The target is the putative auto-transporter adhesin head GIN domain-containing protein of a Flavobacteriaceae bacterium.

Target sequence: MKKVLLLIAILFFQISNVSAQESQMLSEFEKVKVFSGLTVQLTPSDQNKIEIEGNMSKEVMISQKKGALRLRLQVKNYFKRNNVNIKVYYTNPLLAVEANENSQVTFGQKLRQDEILLKAQEGSTIYCEGMFTQLTARSSAGSDITLGGETVNQEVVVNTGGYVNGKEMKSKYTLINVNAGGKSIINASEEVDIKVRAGGRVTIYGNPKKMKQNTFIGGIIEIL

Starting minibinder: DIAEEIRETAKSLVEKIQYLIELLESGGSPETREERRKVARQIRLKPATISTLIAELIEEREQ

Here is the predicted structure of the unmutated complex.
């Protein structure tokens, strides 16, 4: 009898501690754009839905247009201290994921799909692991992309103090362009075509069989 | 659409400038110091985004 009463009390305590949470079904999408410093995890699923928890869960603005899911906050809420965590579940492989305005994007599992575009801007971060045929990563304005897995073809573009860390992304063929104080690490086994300028820095792993290098205006290439 | 992204980014920049000015005109109290720093950083970063998008739009249209 005392153990049953304790079990009931634990149940009451669990219910009383439910934090603010919002949940909503979504229309189909193949692109995601994240803004306003939001933290988002993207997970393949059999349903298109979003779950939002934290102190500003009701303030997250969700819109869908032309197959793109957009997540943002009004400016009055974005720059305040917040603790909002977003999980997005999607059915169609995402063709493009974009992180803006100091947002953070991760994936709930390793991906396997033909192509993906990852774009990070304005202090944002993206972390992605997977197996691809064509991976495109674009980082600019102080943002950061971290990659792991394998791809046949890889295109990396870094501008304005951006960073792409692809040390753990094993590619066969990589085209890389780094400018304006940007930095990148890539791993390529067959061919790499490198253009570095305006104080950019590129580090190459994978001992590629063929390499084309072009450096301008203080660009630096390091081969390891 | 790259042109629409440029327009949206430009509108966002103006909105953030207006917000920073409002914070400063309200006395710039210690409690909004972190907000002011964060918004100022984004104001400095968005011109780089606009510049990148402009270059992409020009390249797309000249193909």
């Amino acid at each position: 009898m005392k153990k049953v009463l304790l079990l009931i009390a634990i149940l009451f305590f669990q219910i009383s501690n439910v934090s603010a949470q919002e949940s909503q079904m979504l229309s189909e999408f193949e692109k995601v754009k994240v803004f306003s410093g939001l933290t988002v995890q993207l997970t393949p699923s059999d349903q298109n839905k979003i779950e939002i928890e934290g102190n500003m869960s009701k303030e997250v603005m969700i819109s869908q247009k032309k197959g793109a899911l957009r997540l943002r906050l009004q400016v009055k809420n974005y720059f305040k201290r917040n603790n909002v965590n977003i999980k997005v579940y999607y059915t169609n492989p995402l063709l493009a994921v974009e992180a803006n305005e100091n947002s953070q994007v991760t994936f709930g599992q390793k991906l396997r799909q033909d192509e993906i575009l990852l774009k990070a801007q304005e202090g944002s971060t993206i972390y992605c692991e997977g197996m691809f045929t064509q991976l495109t990563a674009r980082s600019s304005a102080g943002s950061d992309i971290t990659l792991g897995g394998e791809t046949v073809n890889q295109e990396v573009v870094v501008n304005t103090g951006g960073y792409v860390n692809g040390k753990e992304m094993k590619s066969k063929y990589t085209l890389i362009n780094v400018n304006a104080g940007g930095k990148s690490i890539i791993n390529a086994s067959e061919e790499v075509d490198i253009k570095v300028r305006a104080g950019g820095r590129v580090t190459i792993y994978g001992n590629p069989k063929k390499m084309k290098q072009n450096t301008f205006i203080g660009g630096i290439i390091e081969i390891l | 659409d790259i042109a629409e992204e440029i327009r949206e980014t430009a509108k966002s920049l103006v909105e953030k400038i207006q917000y920073l000015i409002e914070l400063l005109e309200s006395g710039g109290s210690p409690e909004t110091r972190e907000e002011r720093r964060k918004v100022a950083r984004q104001i400095r970063l968005k011109p780089a985004t606009i510049s990148t998008l402009i270059a992409e739009l020009i390249e797309e249209r000249e193909q």

All structures and binding changes described here are computed predictions, not measurements.

The first trial assesses lysine in place of the binder's Glu8, and the variant is predicted to underperform the starting design. Glu8, on the first helix, forms a salt bridge with the target's Arg70. Lysine puts a positive charge beside that arginine, probably turning attraction into repulsion. The starting design remains the current lead.

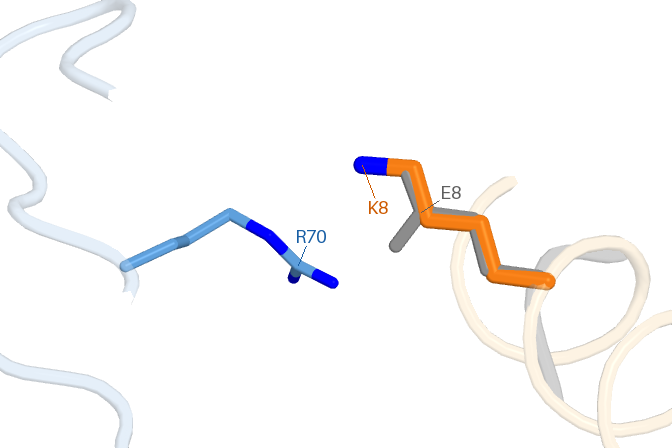
Lysine in place of Glu8 near the target's Arg70, with the old side chain gray, the new one orange and target residues blue. The close-ups each come from a single predicted structure, whose polar contacts are dashed; the text follows the consensus of the predictions, so the two can differ.

Combining aspartate in place of Glu5, leucine in place of Ser12 and glutamate in place of Ile58 strengthens predicted binding. Asp5 still lies near the like-charged Glu98 of the target but gains a salt bridge to its Lys33. Leu12 trades serine's hydrogen bond to target Glu101 for packing against target Phe35, while position 58 makes no steady contact either way. Elsewhere, the binder's Glu15 pairs with target Arg72, and its Lys16 reaches target Val75. No single swap can be credited, and all three pass into the current lead.

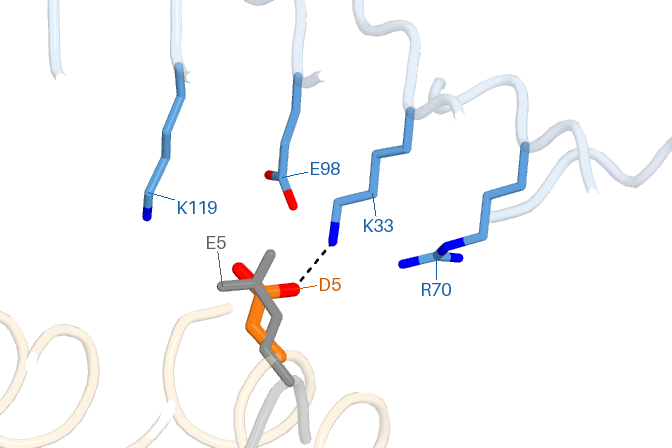
Aspartate in place of Glu5, with the target's Lys33, Arg70, Glu98 and Lys119.

With asparagine in place of Thr49, on the second helix, the modelled complex appears far less stable than the current lead. Both residues hydrogen-bond to the target's Glu122, so the local contact does not explain the drop. However, the binder's Gln42 loses its hydrogen bond to the Glu122 backbone, and its Leu45 leaves target Ala141. Asparagine may shift how the helix sits, and threonine stays.

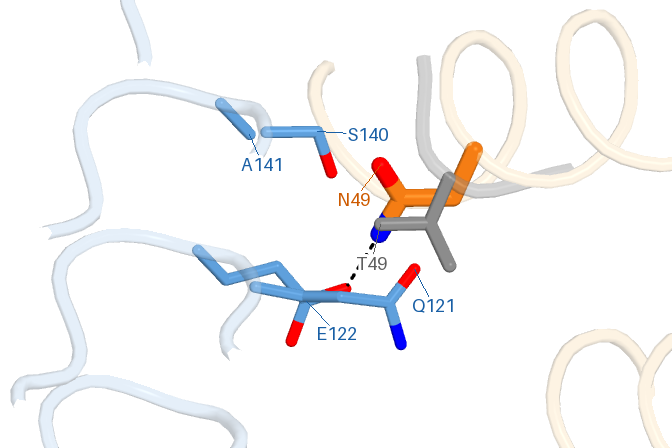
Asparagine in place of Thr49, with the target's Gln121, Glu122, Ser140 and Ala141.

For tyrosine in place of Glu15, the prediction is greatly impaired binding. The salt bridge to the target's Arg72 disappears, and the ring only grazes target Val75. A larger, neutral side chain apparently offers little to make up for the charge pair, so Glu15 is kept.

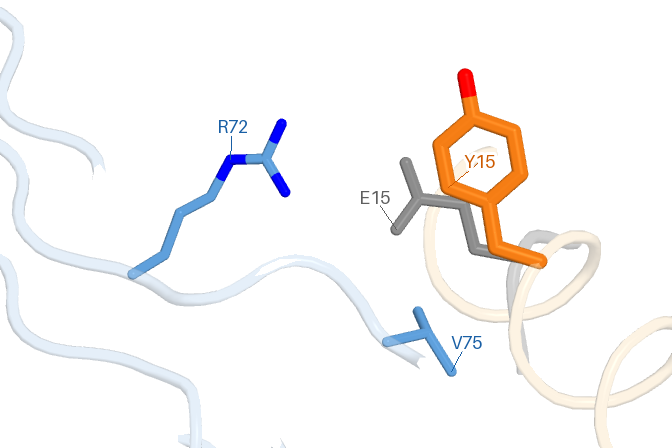
Tyrosine in place of Glu15, with the target's Arg72 and Val75.

The next trial brings leucine in place of Glu8, histidine in place of Gln42 and aspartate in place of Glu56, and the predicted fit is probably looser than the current lead's. Leu8 still touches the target's Phe35 but gives up salt bridges to its Lys33 and Arg70. His42 hydrogen-bonds to target Tyr78 instead of the Glu122 backbone. The shorter Asp56 holds target Arg138 but loses Lys119. The lost charge pairs are a plausible cause, though the swaps cannot be separated, and none is kept.

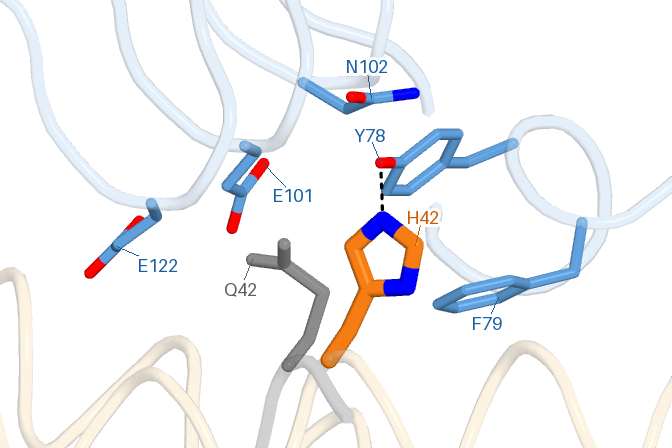
Histidine in place of Gln42, with the target's Tyr78, Phe79, Glu101, Asn102 and Glu122.

Assessed with glycine in place of Glu8, isoleucine in place of Lys16 and tyrosine in place of Glu56, the binder is expected to fall far short of the current lead. It cannot be placed reliably on the target, so its new contacts are unknown. All three original residues make salt bridges, Lys16 with target Glu101, and Lys16 also lies against the target's Val75, Tyr78 and Phe79. Removing these anchors together may be too much, and the swaps are discarded.

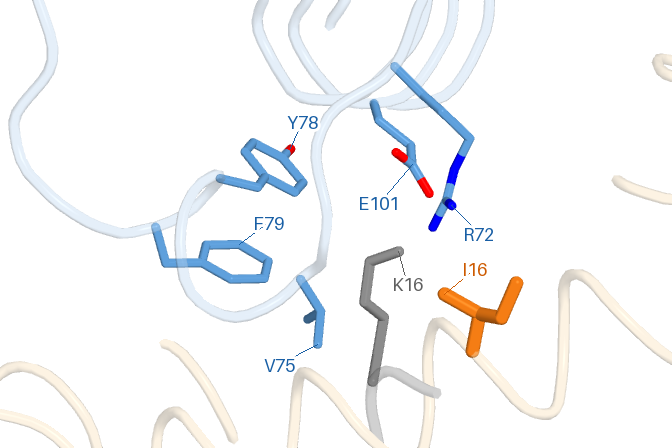
Isoleucine in place of Lys16, laid onto the earlier design's pose, with the target's Arg72, Val75, Tyr78, Phe79 and Glu101.

Introducing tyrosine in place of Asp5, lysine in place of Glu8 and proline in place of Glu15 sharply weakens predicted binding. Again no dependable arrangement emerges. The first helix loses the acids that face the target's Lys33, Arg70 and Arg72, and proline, lacking a backbone amide hydrogen, may also distort it. The current lead stands.

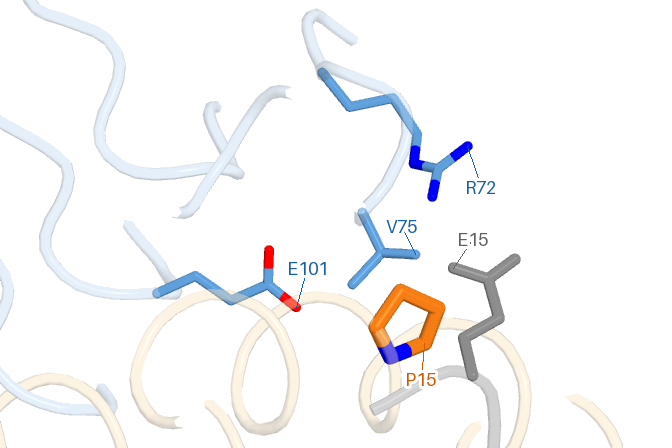
Proline in place of Glu15, laid onto the earlier design's pose, with the target's Arg72, Val75 and Glu101.

Carrying tryptophan in place of Leu12, threonine in place of Ala48 and tryptophan in place of Glu59, the computed complex appears less stable than the current lead. Trp12 adds target Arg72 to its contact with Phe35, Thr48 adds target Ala141 to Thr160, and position 59 has no lasting partner before or after. The binder's Lys16 slips off target Val75, but the contacts give no clear explanation. These swaps are dropped.

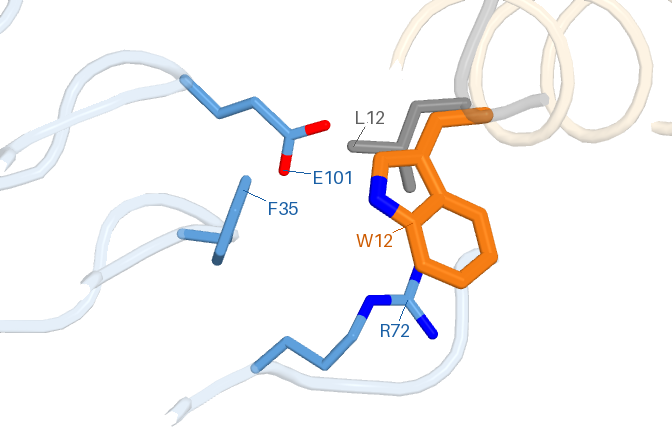
Tryptophan in place of Leu12, with the target's Phe35, Arg72 and Glu101.

Modelling glutamine in place of Ala48 gives essentially unaltered binding. Either side chain rests on the target's Thr160, which suggests room for a longer polar residue but no reward for it. Alanine remains.

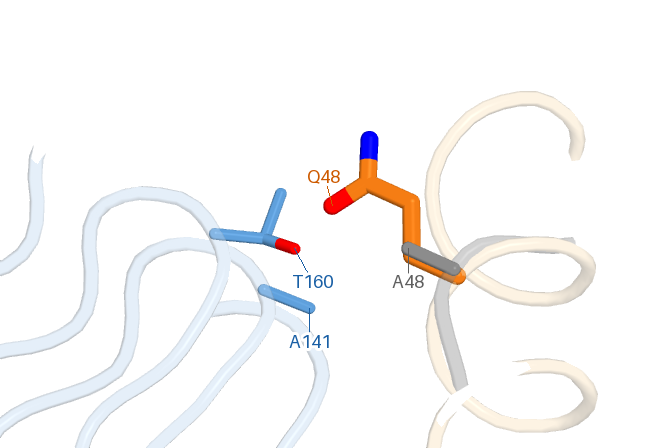
Glutamine in place of Ala48, with the target's Ala141 and Thr160.

A variant with valine in place of Leu12, asparagine in place of Glu15 and valine in place of Ala48 is predicted to bind much more loosely than the current lead. Val12 no longer reaches the target's Phe35, and Asn15 loses the bridge to its Arg72, while Val48 still meets target Thr160. The binder's Lys16 and Gln42 also lose some of their packing on the target's Val75, Tyr78 and Phe79. The result fits the earlier cost of replacing Glu15, although the other swaps may contribute. None is adopted.

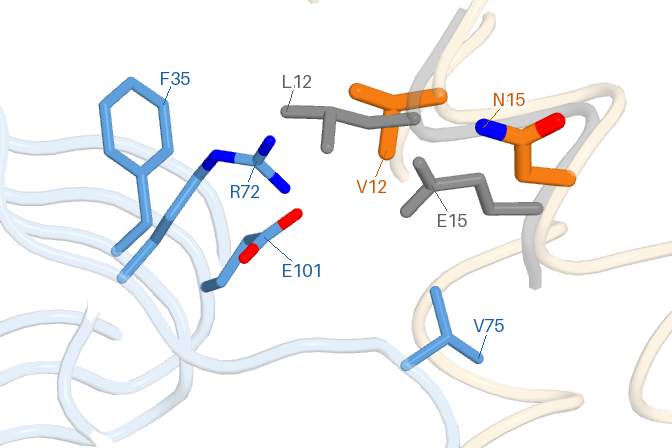
Valine in place of Leu12 and asparagine in place of Glu15, with the target's Phe35, Arg72, Val75 and Glu101.

Given leucine in place of Glu35, threonine in place of Val39 and glutamate in place of Leu53, the binder is predicted to underperform the current lead. Leu35 keeps contact with the target's Phe79, but the more polar Thr39 only brushes it, and Glu53 loses leucine's faint contact with target Lys119. The binder's Lys16 also leaves Phe79, and its Gln42 loses the backbone hydrogen bond. Poorer burial of the ring may be responsible, and the current lead is unchanged.

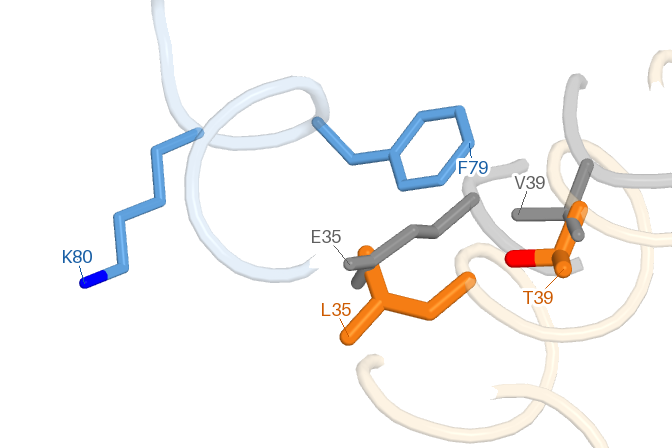
Leucine in place of Glu35 and threonine in place of Val39, with the target's Phe79 and Lys80.

Methionine in place of Gln42 strengthens computed binding. Glutamine lies against the target's Tyr78, Phe79 and Glu101 and hydrogen-bonds to its Glu122 backbone. Methionine gives up that bond and the Tyr78 contact, packing instead against Phe79, Glu101 and Glu122, while the binder's Glu56 settles against target Arg138. A flexible nonpolar chain seems to suit this site better than an amide, so that hydrogen bond is apparently dispensable. Met42 joins the current lead.

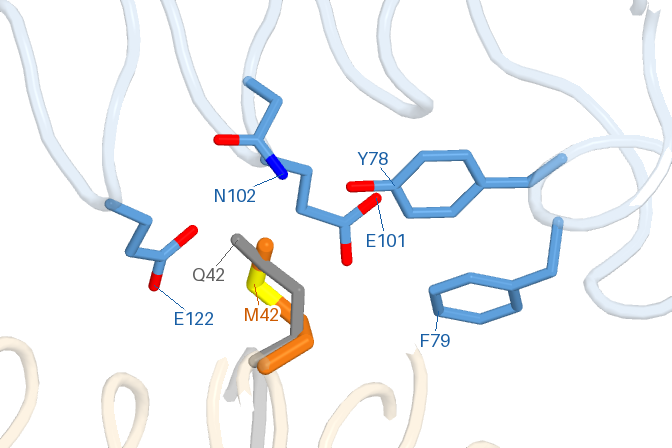
Methionine in place of Gln42, with the target's Tyr78, Phe79, Glu101, Asn102 and Glu122.

With tyrosine in place of Lys46, the predicted complex appears far less stable than the current lead, and the binder finds no reliable position. Lys46 lies against the target's Glu101 and Glu122 and forms salt bridges with both. A bulky neutral ring cannot balance these acids, which probably explains the loss. Lysine is retained.

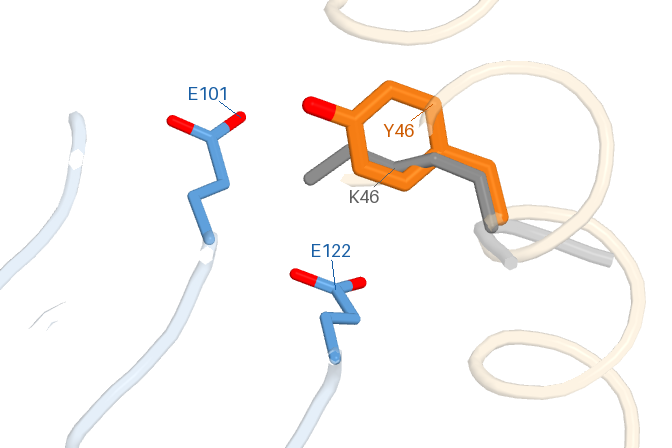
Tyrosine in place of Lys46, laid onto the earlier design's pose, with the target's Glu101 and Glu122.

For leucine in place of Glu35, now on its own, the prediction is much the same binding as before. Leucine keeps the contact with target Phe79 and adds Lys80, to no evident benefit. This hints that the earlier decline involving Leu35 came from the accompanying swaps, although the binder has since changed at position 42. Glu35 stays.

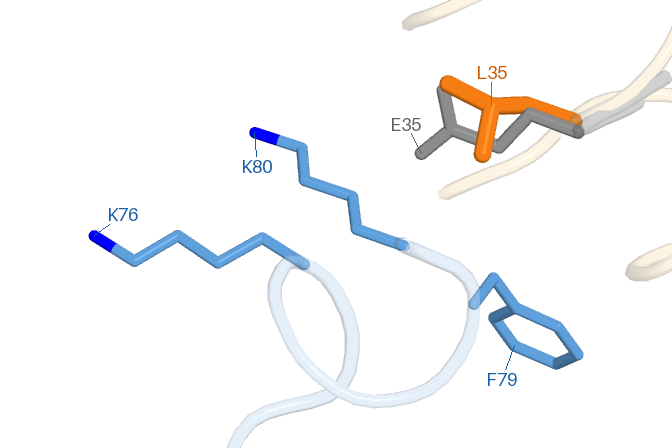
Leucine in place of Glu35, with the target's Lys76, Phe79 and Lys80.

Phenylalanine in place of Tyr19 gives a binder that, as modelled, is probably indistinguishable from the current lead. Both rings sit against the target's Val75, Lys76 and Phe79, so the hydroxyl seems to contribute little. Tyrosine is kept.

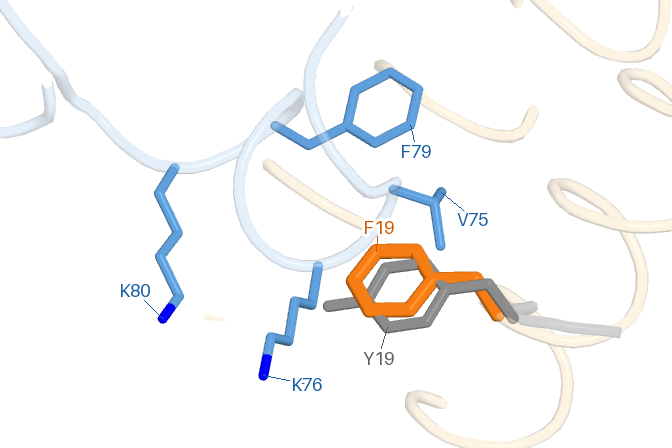
Phenylalanine in place of Tyr19, with the target's Val75, Lys76, Phe79 and Lys80.

Assessed with isoleucine in place of Leu45, the binder is expected to perform like the current lead. Isoleucine still touches target Glu122 but not Ala141, and the binder's Ala48 parts from target Thr160. These contacts appear to matter little on their own, and leucine remains.

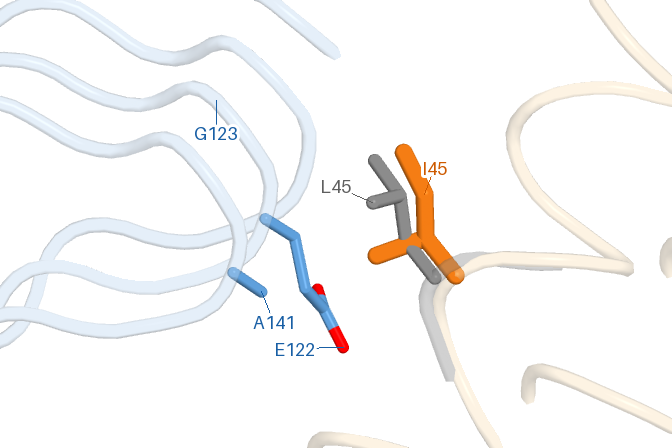
Isoleucine in place of Leu45, with the target's Glu122, Gly123 and Ala141.

The best design overall carries Asp5, Leu12, Met42 and Glu58. It is predicted to bind far better than the starting design, with a confidently modelled interface.

Final minibinder: DIAEDIRETAKLLVEKIQYLIELLESGGSPETREERRKVARMIRLKPATISTLIAELEEEREQ

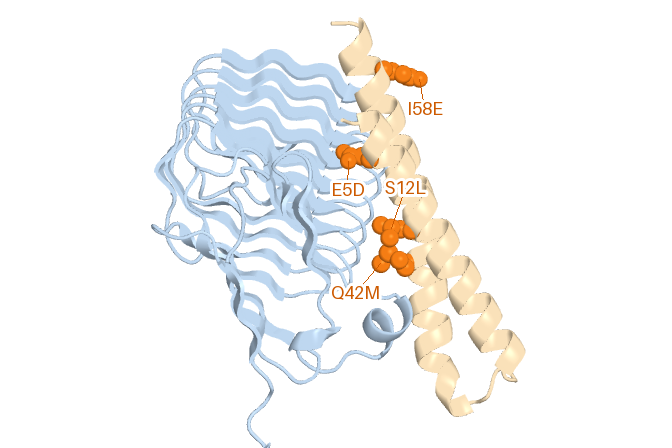
The final complex, with the target pale blue, the binder pale orange and side chains that differ from the start as orange spheres.

Against this target, the predictions favor complementary charges around a nonpolar patch. The best-supported choices are glutamate at binder positions 8 and 15, facing the target's Lys33, Arg70 and Arg72, and lysine at 46, pairing with its Glu101 and Glu122. The binder's Asp5, Leu12, Lys16 and Glu56 also look worth keeping, though they are only ever changed alongside other residues.

Around the target's Phe79, the predictions favor methionine at binder position 42, accept either tyrosine or phenylalanine at 19, and tentatively prefer valine at 39. Beside target Glu122, threonine at 49 fares much better than asparagine. Binder positions 35, 45 and 48 tolerate the single swaps tried. The changes to avoid are placing a positive charge beside target Arg70, trading a salt bridge for a neutral ring, and removing several charged anchors at once.